# A nanobody against a bacterial RelE/ParE toxin

The binder covered a largely helical face of a bacterial RelE/ParE family toxin from a type II toxin-antitoxin system. The surface included the N-terminus, a short strand and a hydrophobic patch bordered by charged and polar side chains.

Target sequence: MPNKLVIAPEAAVDLADAFDWYEERRPGLGEEFLSCVDASLQQICRIPEMYPTVLHDYRRGLVRRFPYAVFYEYTVSTIVVYAIFHTSMNPQKWRDRMP

Starting nanobody: QVQLQESGGGLVQAGGSLRLSCAASGRGIIILESGWYRQAPGKERELVATIASSGVTNYADSVRGRFTIARDNAKNTVYLQMNSLNPEDTAVYYCNANTFNVRSPGEYDYWGQGTQVTVSS

Modelled complex:
């Protein structure tokens, strides 16, 4: 059975904000960013434990070409994405997102 | 608005091959799962093949070993390579995609208009 992917509401807002920011810089750049995020999510779904835990069951994956990280939890064949943050962002912000 | 555009259908001799394409025309979407379904005259629509976000594929028994589903992540396009076609494969083939939309956050399910595949004996 394939792993189930869930994008939490706050992470969906993160994606929208980043997408809009890149589109404002150059039309189409947001789509390039989203494609790289999608590729990262697909890789995570394939190998959920490819990134080490950073706290409990929470993990931080990287997005290629863009300075963003995907923060997710993997338990019982389910992957929940809690945040998608710029790599320069204060670590406390993603820790505050975890339930 | 997201639209799925199928192409590649047509008339082919038994034993021949066709490659169907399904391109998603929309901005700000991630395709979470894609699939192909088919409906022959007088029959219910049936699953042909799916591909999950992980890349895991699933096939109907009737097409296993003959059909291959694949995804091009860069183009939001899903393909169905159909080999060793027989007259029983004659149907309208529909593309289906479950997507995540970043601008109107949520999962949305879309269907293409269908493309006819006719296999002559």
């Amino acid at each position: 059975m394939p792993n189930k992917l869930v994008i939490a509401p706050e992470a969906a807002v993160d994606l929208a904000d980043a997408f809009d920011w890149y589109e404002e810089r150059r039309p189409g750049l947001g789509e390039e960013f989203l494609s790289c995020v999608d590729a990262s999510l697909q890789q995570i779904c394939r190998i959920p434990e490819m990134y080490p835990t950073v706290l409990h069951d929470y993990r931080r994956g990287l997005v290629r070409r863009f300075p963003y990280a995907v923060f997710y939890e993997y338990t019982v064949s389910t992957i929940v994405v809690y945040a998608i943050f710029h790599t320069s962002m204060n670590p406390q912000k993603w820790r505050d997102r975890m339930p | 608005q997201v639209q799925l555009q199928e192409s590649g259908g047509g008339l082919v001799q038994a034993g021949g091959s066709l490659r169907l394409s399904c391109a998603a025309s929309g901005r700000g979407i991630i395709i979470l799962e894609s699939g192909w379904y088919r409906q022959a005259p007088g029959k219910e629509r049936e699953l042909v093949a799916t591909i999950a976000s992980s890349g895991v594929t699933n096939y109907a028994d009737s097409v296993r070993g003959r059909f291959t589903i694949a995804r091009d992540n860069a183009k939001n396009t899903v393909y169905l390579q159909m080999n060793s076609l027989n007259p029983e494969d004659t149907a309208v083939y529909y593309c289906n995609a479950n997507t995540f939309n970043v601008r109107s956050p949520g999962e949305y399910d879309y269907w293409g208009q269908g493309t006819q595949v006719t296999v002559s004996s």

Residues are numbered sequentially along each chain, without an antibody numbering scheme. All structures and binding outcomes here were computed, not measured. Each mutant was made from, and compared with, the best design up to that point, called the parent.

## CDR3 on the hydrophobic patch

The first mutant was R27K/V102F. Arg27 in CDR1 grazed the toxin's Glu31, while Val102 in CDR3 lay against its Leu15, Phe19 and Leu34. The pair was predicted to impair binding and was dropped. Phe102 additionally reached the toxin's Ala12 and Ala16, but the binder's Arg103 lost contact with Phe19. The ring may have crowded its neighbor, though Lys27 could also have contributed.

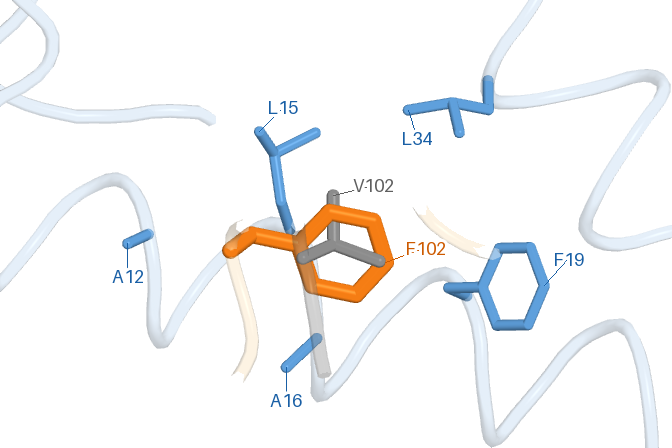
V102F beside target Leu15, Phe19 and Leu34, with the old side chain gray, the new one orange and target residues blue. In every panel, a dashed line is a polar contact in that particular model; the description keeps to bonds found in a majority of the models.

## CDR2 at the helix end

S53A changed a serine that only brushed the toxin's Gln42 and Cys45. Predicted affinity was preserved, and the parent stayed. Alanine made the same marginal contacts, suggesting that the hydroxyl contributed little.

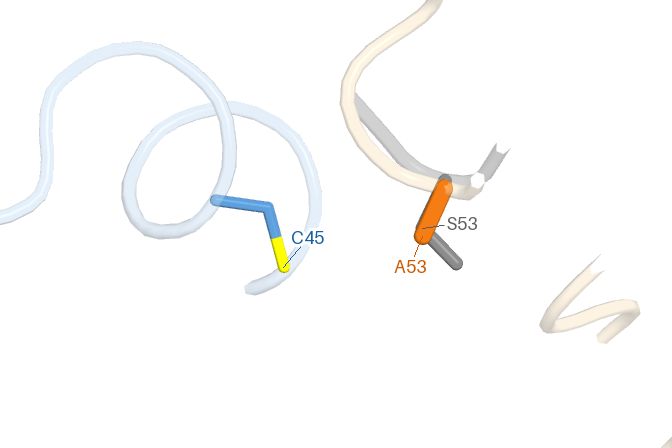
S53A beside target Cys45.

Next door, S54D replaced a serine resting on the toxin's Cys45 and Arg46. The modelled hold was about the same, so the substitution was not adopted here. Aspartate added contact with the toxin's Pro2 and a hydrogen bond to its Asn3 backbone, perhaps offset by the cost of desolvating a carboxylate.

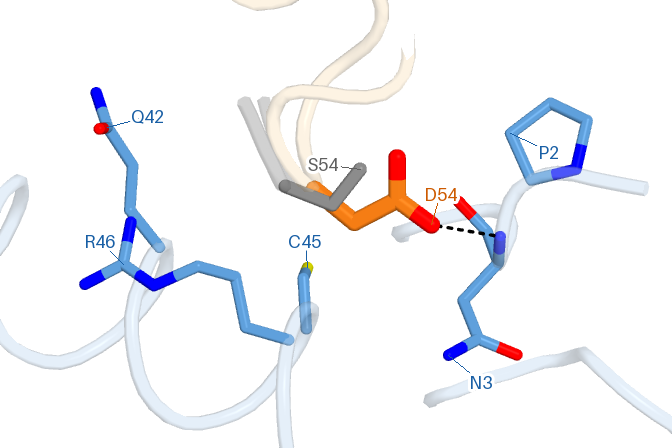
S54D with target Pro2, Asn3, Cys45 and Arg46.

## The CDR1 isoleucines

In I30Y/I31T, Ile30 had lain against the toxin's Leu34 and Asp38, while Ile31 only skimmed Asp38. This mutant was predicted to grip far worse and was discarded. No reliable bound arrangement emerged. Both substitutions added hydroxyls to a hydrophobic stretch, a possible cause, but their effects could not be separated.

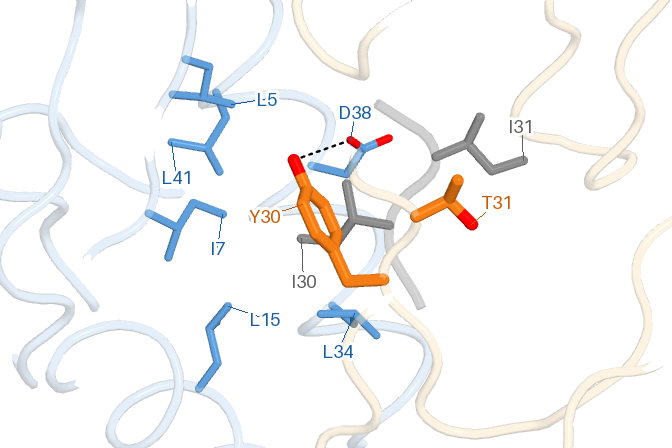
I30Y/I31T with target Leu34, Asp38 and Leu41.

I29D altered a residue with only a glancing contact to the toxin's Leu34. Predicted affinity fell steeply, and the parent was retained. The complex could not be modelled with confidence. Ile29 may have supported the loop's shape, or a carboxylate may have been unwelcome near this partly acidic surface.

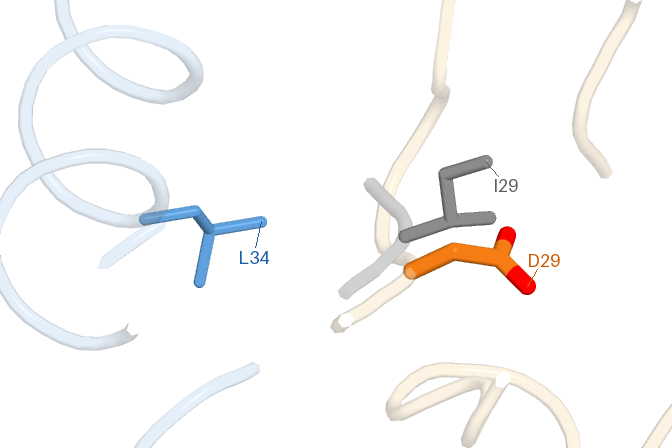
I29D beside target Leu34.

## Along the edges of the site

S54D returned in S54D/P105Q, replacing the serine against the toxin's Cys45 and Arg46 and a CDR3 proline against its Ala12. The pair improved the predicted grip and became the parent. Asp54 again bonded to the Asn3 backbone, and Gln105 spanned the toxin's Ala12 and Val13. Since S54D alone had been neutral, glutamine probably made the difference, through its longer reach or a freer backbone, though it may have needed Asp54.

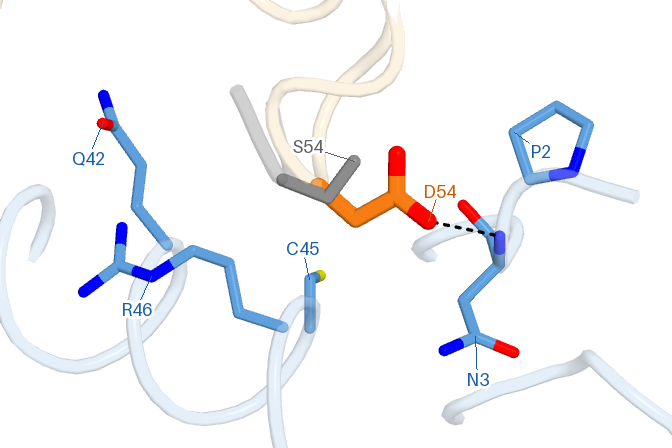
S54D with target Pro2, Asn3, Cys45 and Arg46.

I29F/F100Y changed the isoleucine grazing the toxin's Leu34 and a CDR3 phenylalanine touching its Ile7 and Ala12. Predicted binding improved, and both substitutions were carried forward. The contacts did not explain it: Phe29 still only grazed Leu34, and Tyr100 kept Ile7 but lost Ala12. Neither could be credited alone.

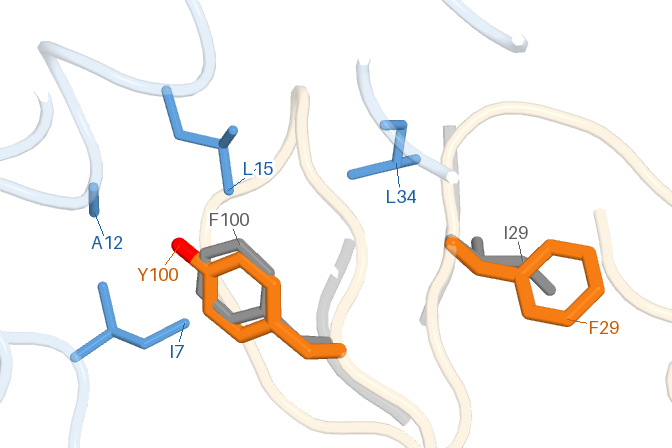
I29F/F100Y with target Ile7, Ala12, Leu15 and Leu34.

## CDR2 and the target's N-terminus

S53I revisited the serine at the fringe of the toxin's Gln42 and Cys45. Predicted affinity climbed, and this mutant became the parent. Isoleucine settled against both residues, apparently filling space that serine and alanine were too short to reach.

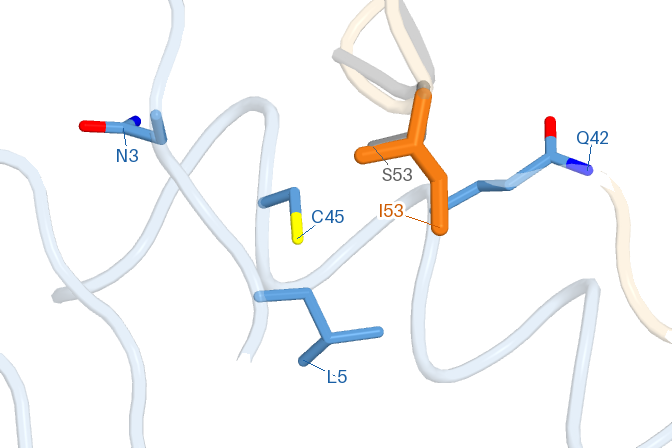
S53I with target Gln42 and Cys45.

D54N/E107W came next. Asp54 had touched the toxin's Pro2 and Cys45 and bonded to its Asn3 backbone, while Glu107 in CDR3 skimmed its Leu5. The modelled hold loosened sharply, and the pair was rejected. Asn54 bonded to the Pro2 backbone instead and touched the toxin's Met1, while the binder's Ala52 and Val56 lost Pro2. Trp107 merely brushed the toxin's Ile7. A disturbed fit at the N-terminus was a plausible cause, though either substitution could have been responsible.

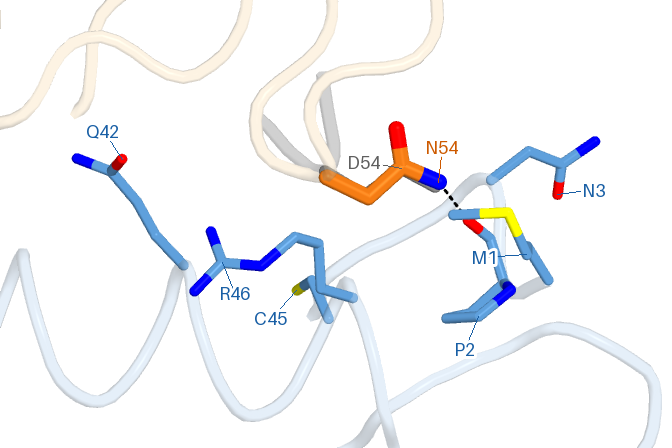
D54N with target Met1, Pro2, Asn3 and Cys45.

## The strand and the flanking loops

Y100I replaced the aromatic ring lying on the toxin's Ile7. This mutant was predicted to grip worse and was set aside. Ile100 touched the toxin's Ile7 and Leu15, and the binder's Ile30 and Ile53 gained hydrophobic contacts. However, its Ala52 and Asp54 lost Pro2, and the Asn3 hydrogen bond disappeared. The ring may have held the binder in an orientation that suited CDR2.

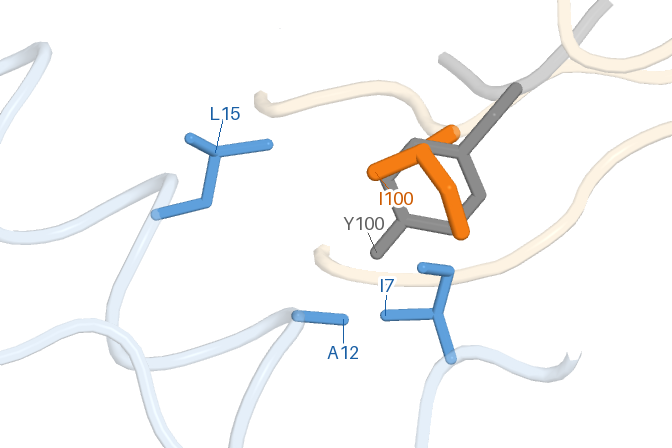
Y100I with target Ile7, Ala12 and Leu15.

R27N/I53S removed an arginine that by now formed a salt bridge with the toxin's Glu23 and leaned on its Glu31, along with the isoleucine against its Gln42 and Cys45. Predicted affinity went down, and the parent stood. Both smaller residues made only marginal contacts, and the binder's framework Arg71 lost its hydrogen bond to Gln42. Undoing S53I probably accounted for some of the decline, and the lost salt bridge may have added to it.

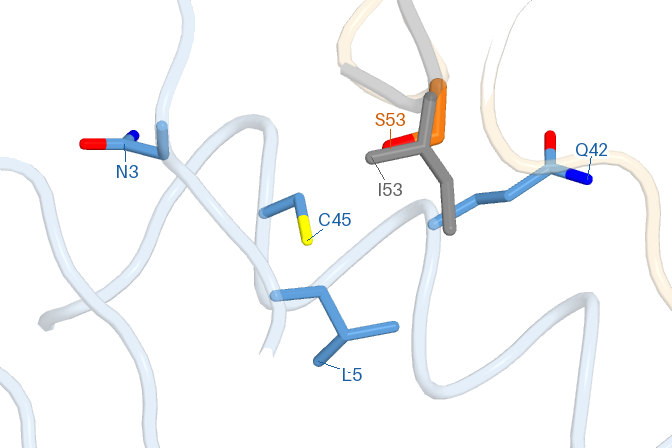
I53S with target Gln42 and Cys45.

D54Y replaced the aspartate between the toxin's Pro2 and Cys45 that bonded to its Asn3 backbone. It greatly loosened the predicted grip and was not kept. Tyrosine preserved those interactions, but the binder's Ala52 lost Pro2 and its Arg71 lost the bond to Gln42. With serine and aspartate both tolerated here, the ring was probably too bulky and displaced its neighbors.

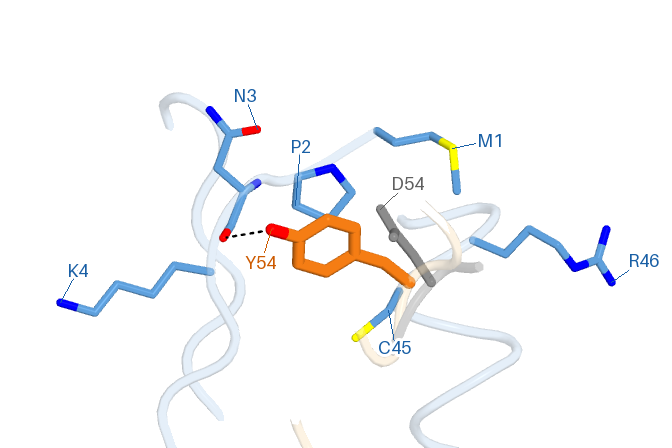
D54Y with target Pro2, Asn3, Cys45 and Arg46.

## CDR1 and CDR2 along the helix

I30H/Q105V changed the binder's contacts with the toxin's Leu34 and Asp38, and with its Ala12 and Val13, respectively. Predicted binding was severely impaired, and the parent remained. No dependable complex was obtained. Histidine may have been too polar beside Leu34, or valine a poor substitute for the longer glutamine.

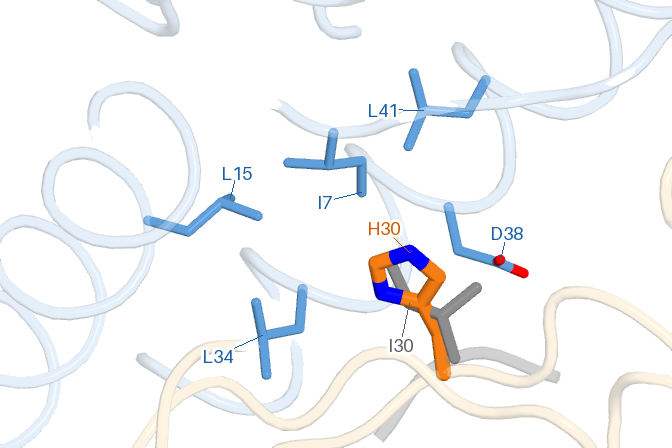
I30H with target Leu34, Asp38 and Leu41.

I30F/E107K again replaced the isoleucine on the toxin's Leu34 and Asp38, together with the glutamate skimming its Leu5. Predicted affinity was preserved, and the pair was not adopted. Phe30 extended to the toxin's Leu41, Lys107 stayed peripheral, and the binder's Arg27 lost contact with Glu31. Position 30 evidently had room for a ring, so size alone seemed unlikely to explain the tyrosine and histidine mutants.

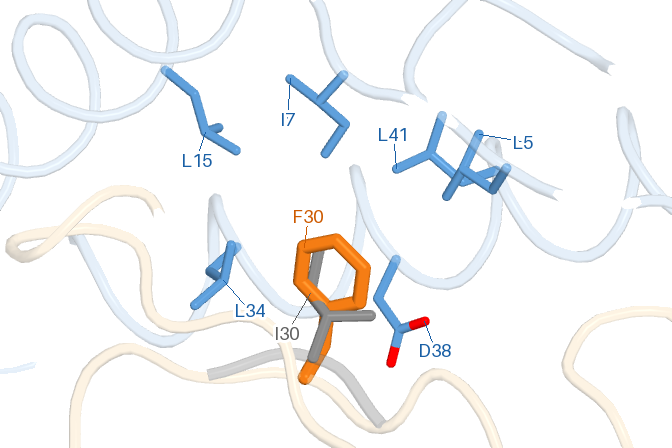
I30F with target Leu34, Asp38 and Leu41.

I30K/D54G removed both the isoleucine against the toxin's Leu34 and Asp38 and the aspartate bonded to its Asn3 backbone. The predicted hold weakened drastically, and the mutant was dropped. Its placement was too uncertain to assign contacts. Lysine may have put a charge against hydrophobic surface, despite Asp38 nearby, while glycine could have made CDR2 too flexible.

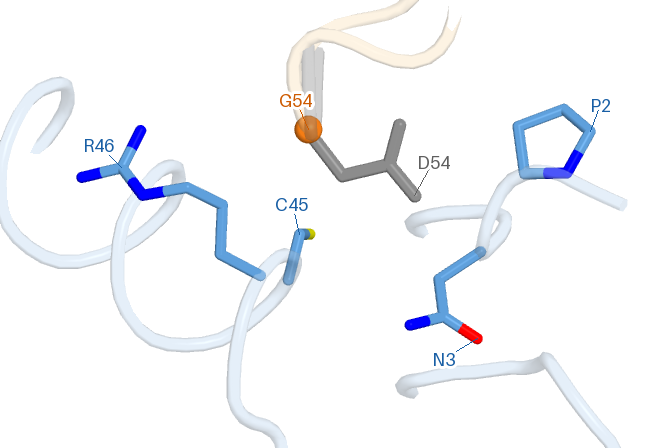
D54G laid onto the parent's pose, with target Pro2, Asn3, Cys45 and Arg46.

I53H/V56F changed the CDR2 residues resting on the toxin's Gln42 and Cys45, and on its Pro2, respectively. The predicted grip was about the same, so the parent was kept. His53 hydrogen-bonded to the toxin's Asp38 and touched its Leu41 and Gln42, while Phe56 reached its Met1. The binder's Arg27 lost both Glu23 and Glu31, so gains in CDR2 may have been cancelled in CDR1.

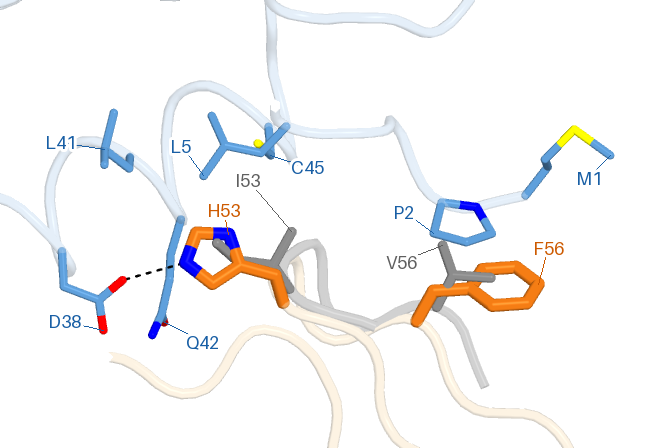
I53H/V56F with target Met1, Pro2, Asp38, Leu41 and Gln42.

## What the surface favors

The best design was the parent established by S53I, carrying I29F/S53I/S54D/F100Y/P105Q. It was predicted to bind far better than the start, with a confidently modelled interface.

Final nanobody: QVQLQESGGGLVQAGGSLRLSCAASGRGFIILESGWYRQAPGKERELVATIAIDGVTNYADSVRGRFTIARDNAKNTVYLQMNSLNPEDTAVYYCNANTYNVRSQGEYDYWGQGTQVTVSS

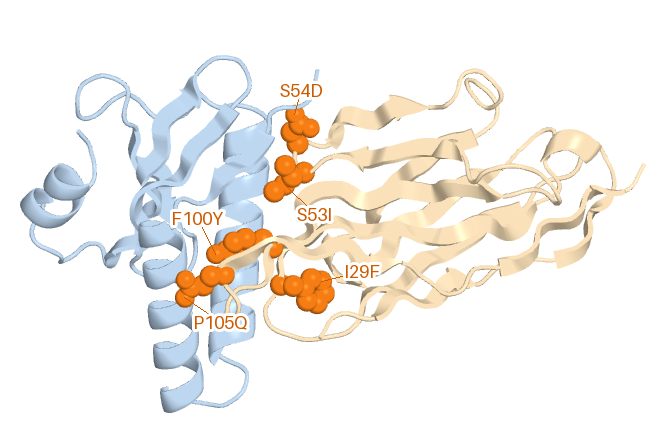
The final complex, with the target pale blue, the binder pale orange and side chains that differ from the start as orange spheres.

In CDR3, the predictions favored an aromatic residue at 100 against the toxin's Ile7, glutamine at 105 over its Ala12 and Val13, and, tentatively, a compact valine at 102 on its hydrophobic patch. The binder's Arg103 and Arg27 paired with the toxin's Asp20 and Glu23, while framework Arg71 and Asn73 bonded to its Gln42, although none was tested alone.

In CDR2, they favored a side chain long enough at 53 to reach the toxin's Gln42, such as isoleucine, and a small polar one at 54, such as aspartate, beside its N-terminus. In CDR1, they favored hydrophobic residues at 29 and 30 near its Leu34.

The predictions argued against aspartate at 29, tyrosine at 54 and isoleucine at 100. Polar or charged residues at 30 also looked risky, though each came with another substitution. Added contacts were no guarantee of better predicted binding, especially when they cost the binder its hold on the toxin's Pro2, Asn3 or Gln42.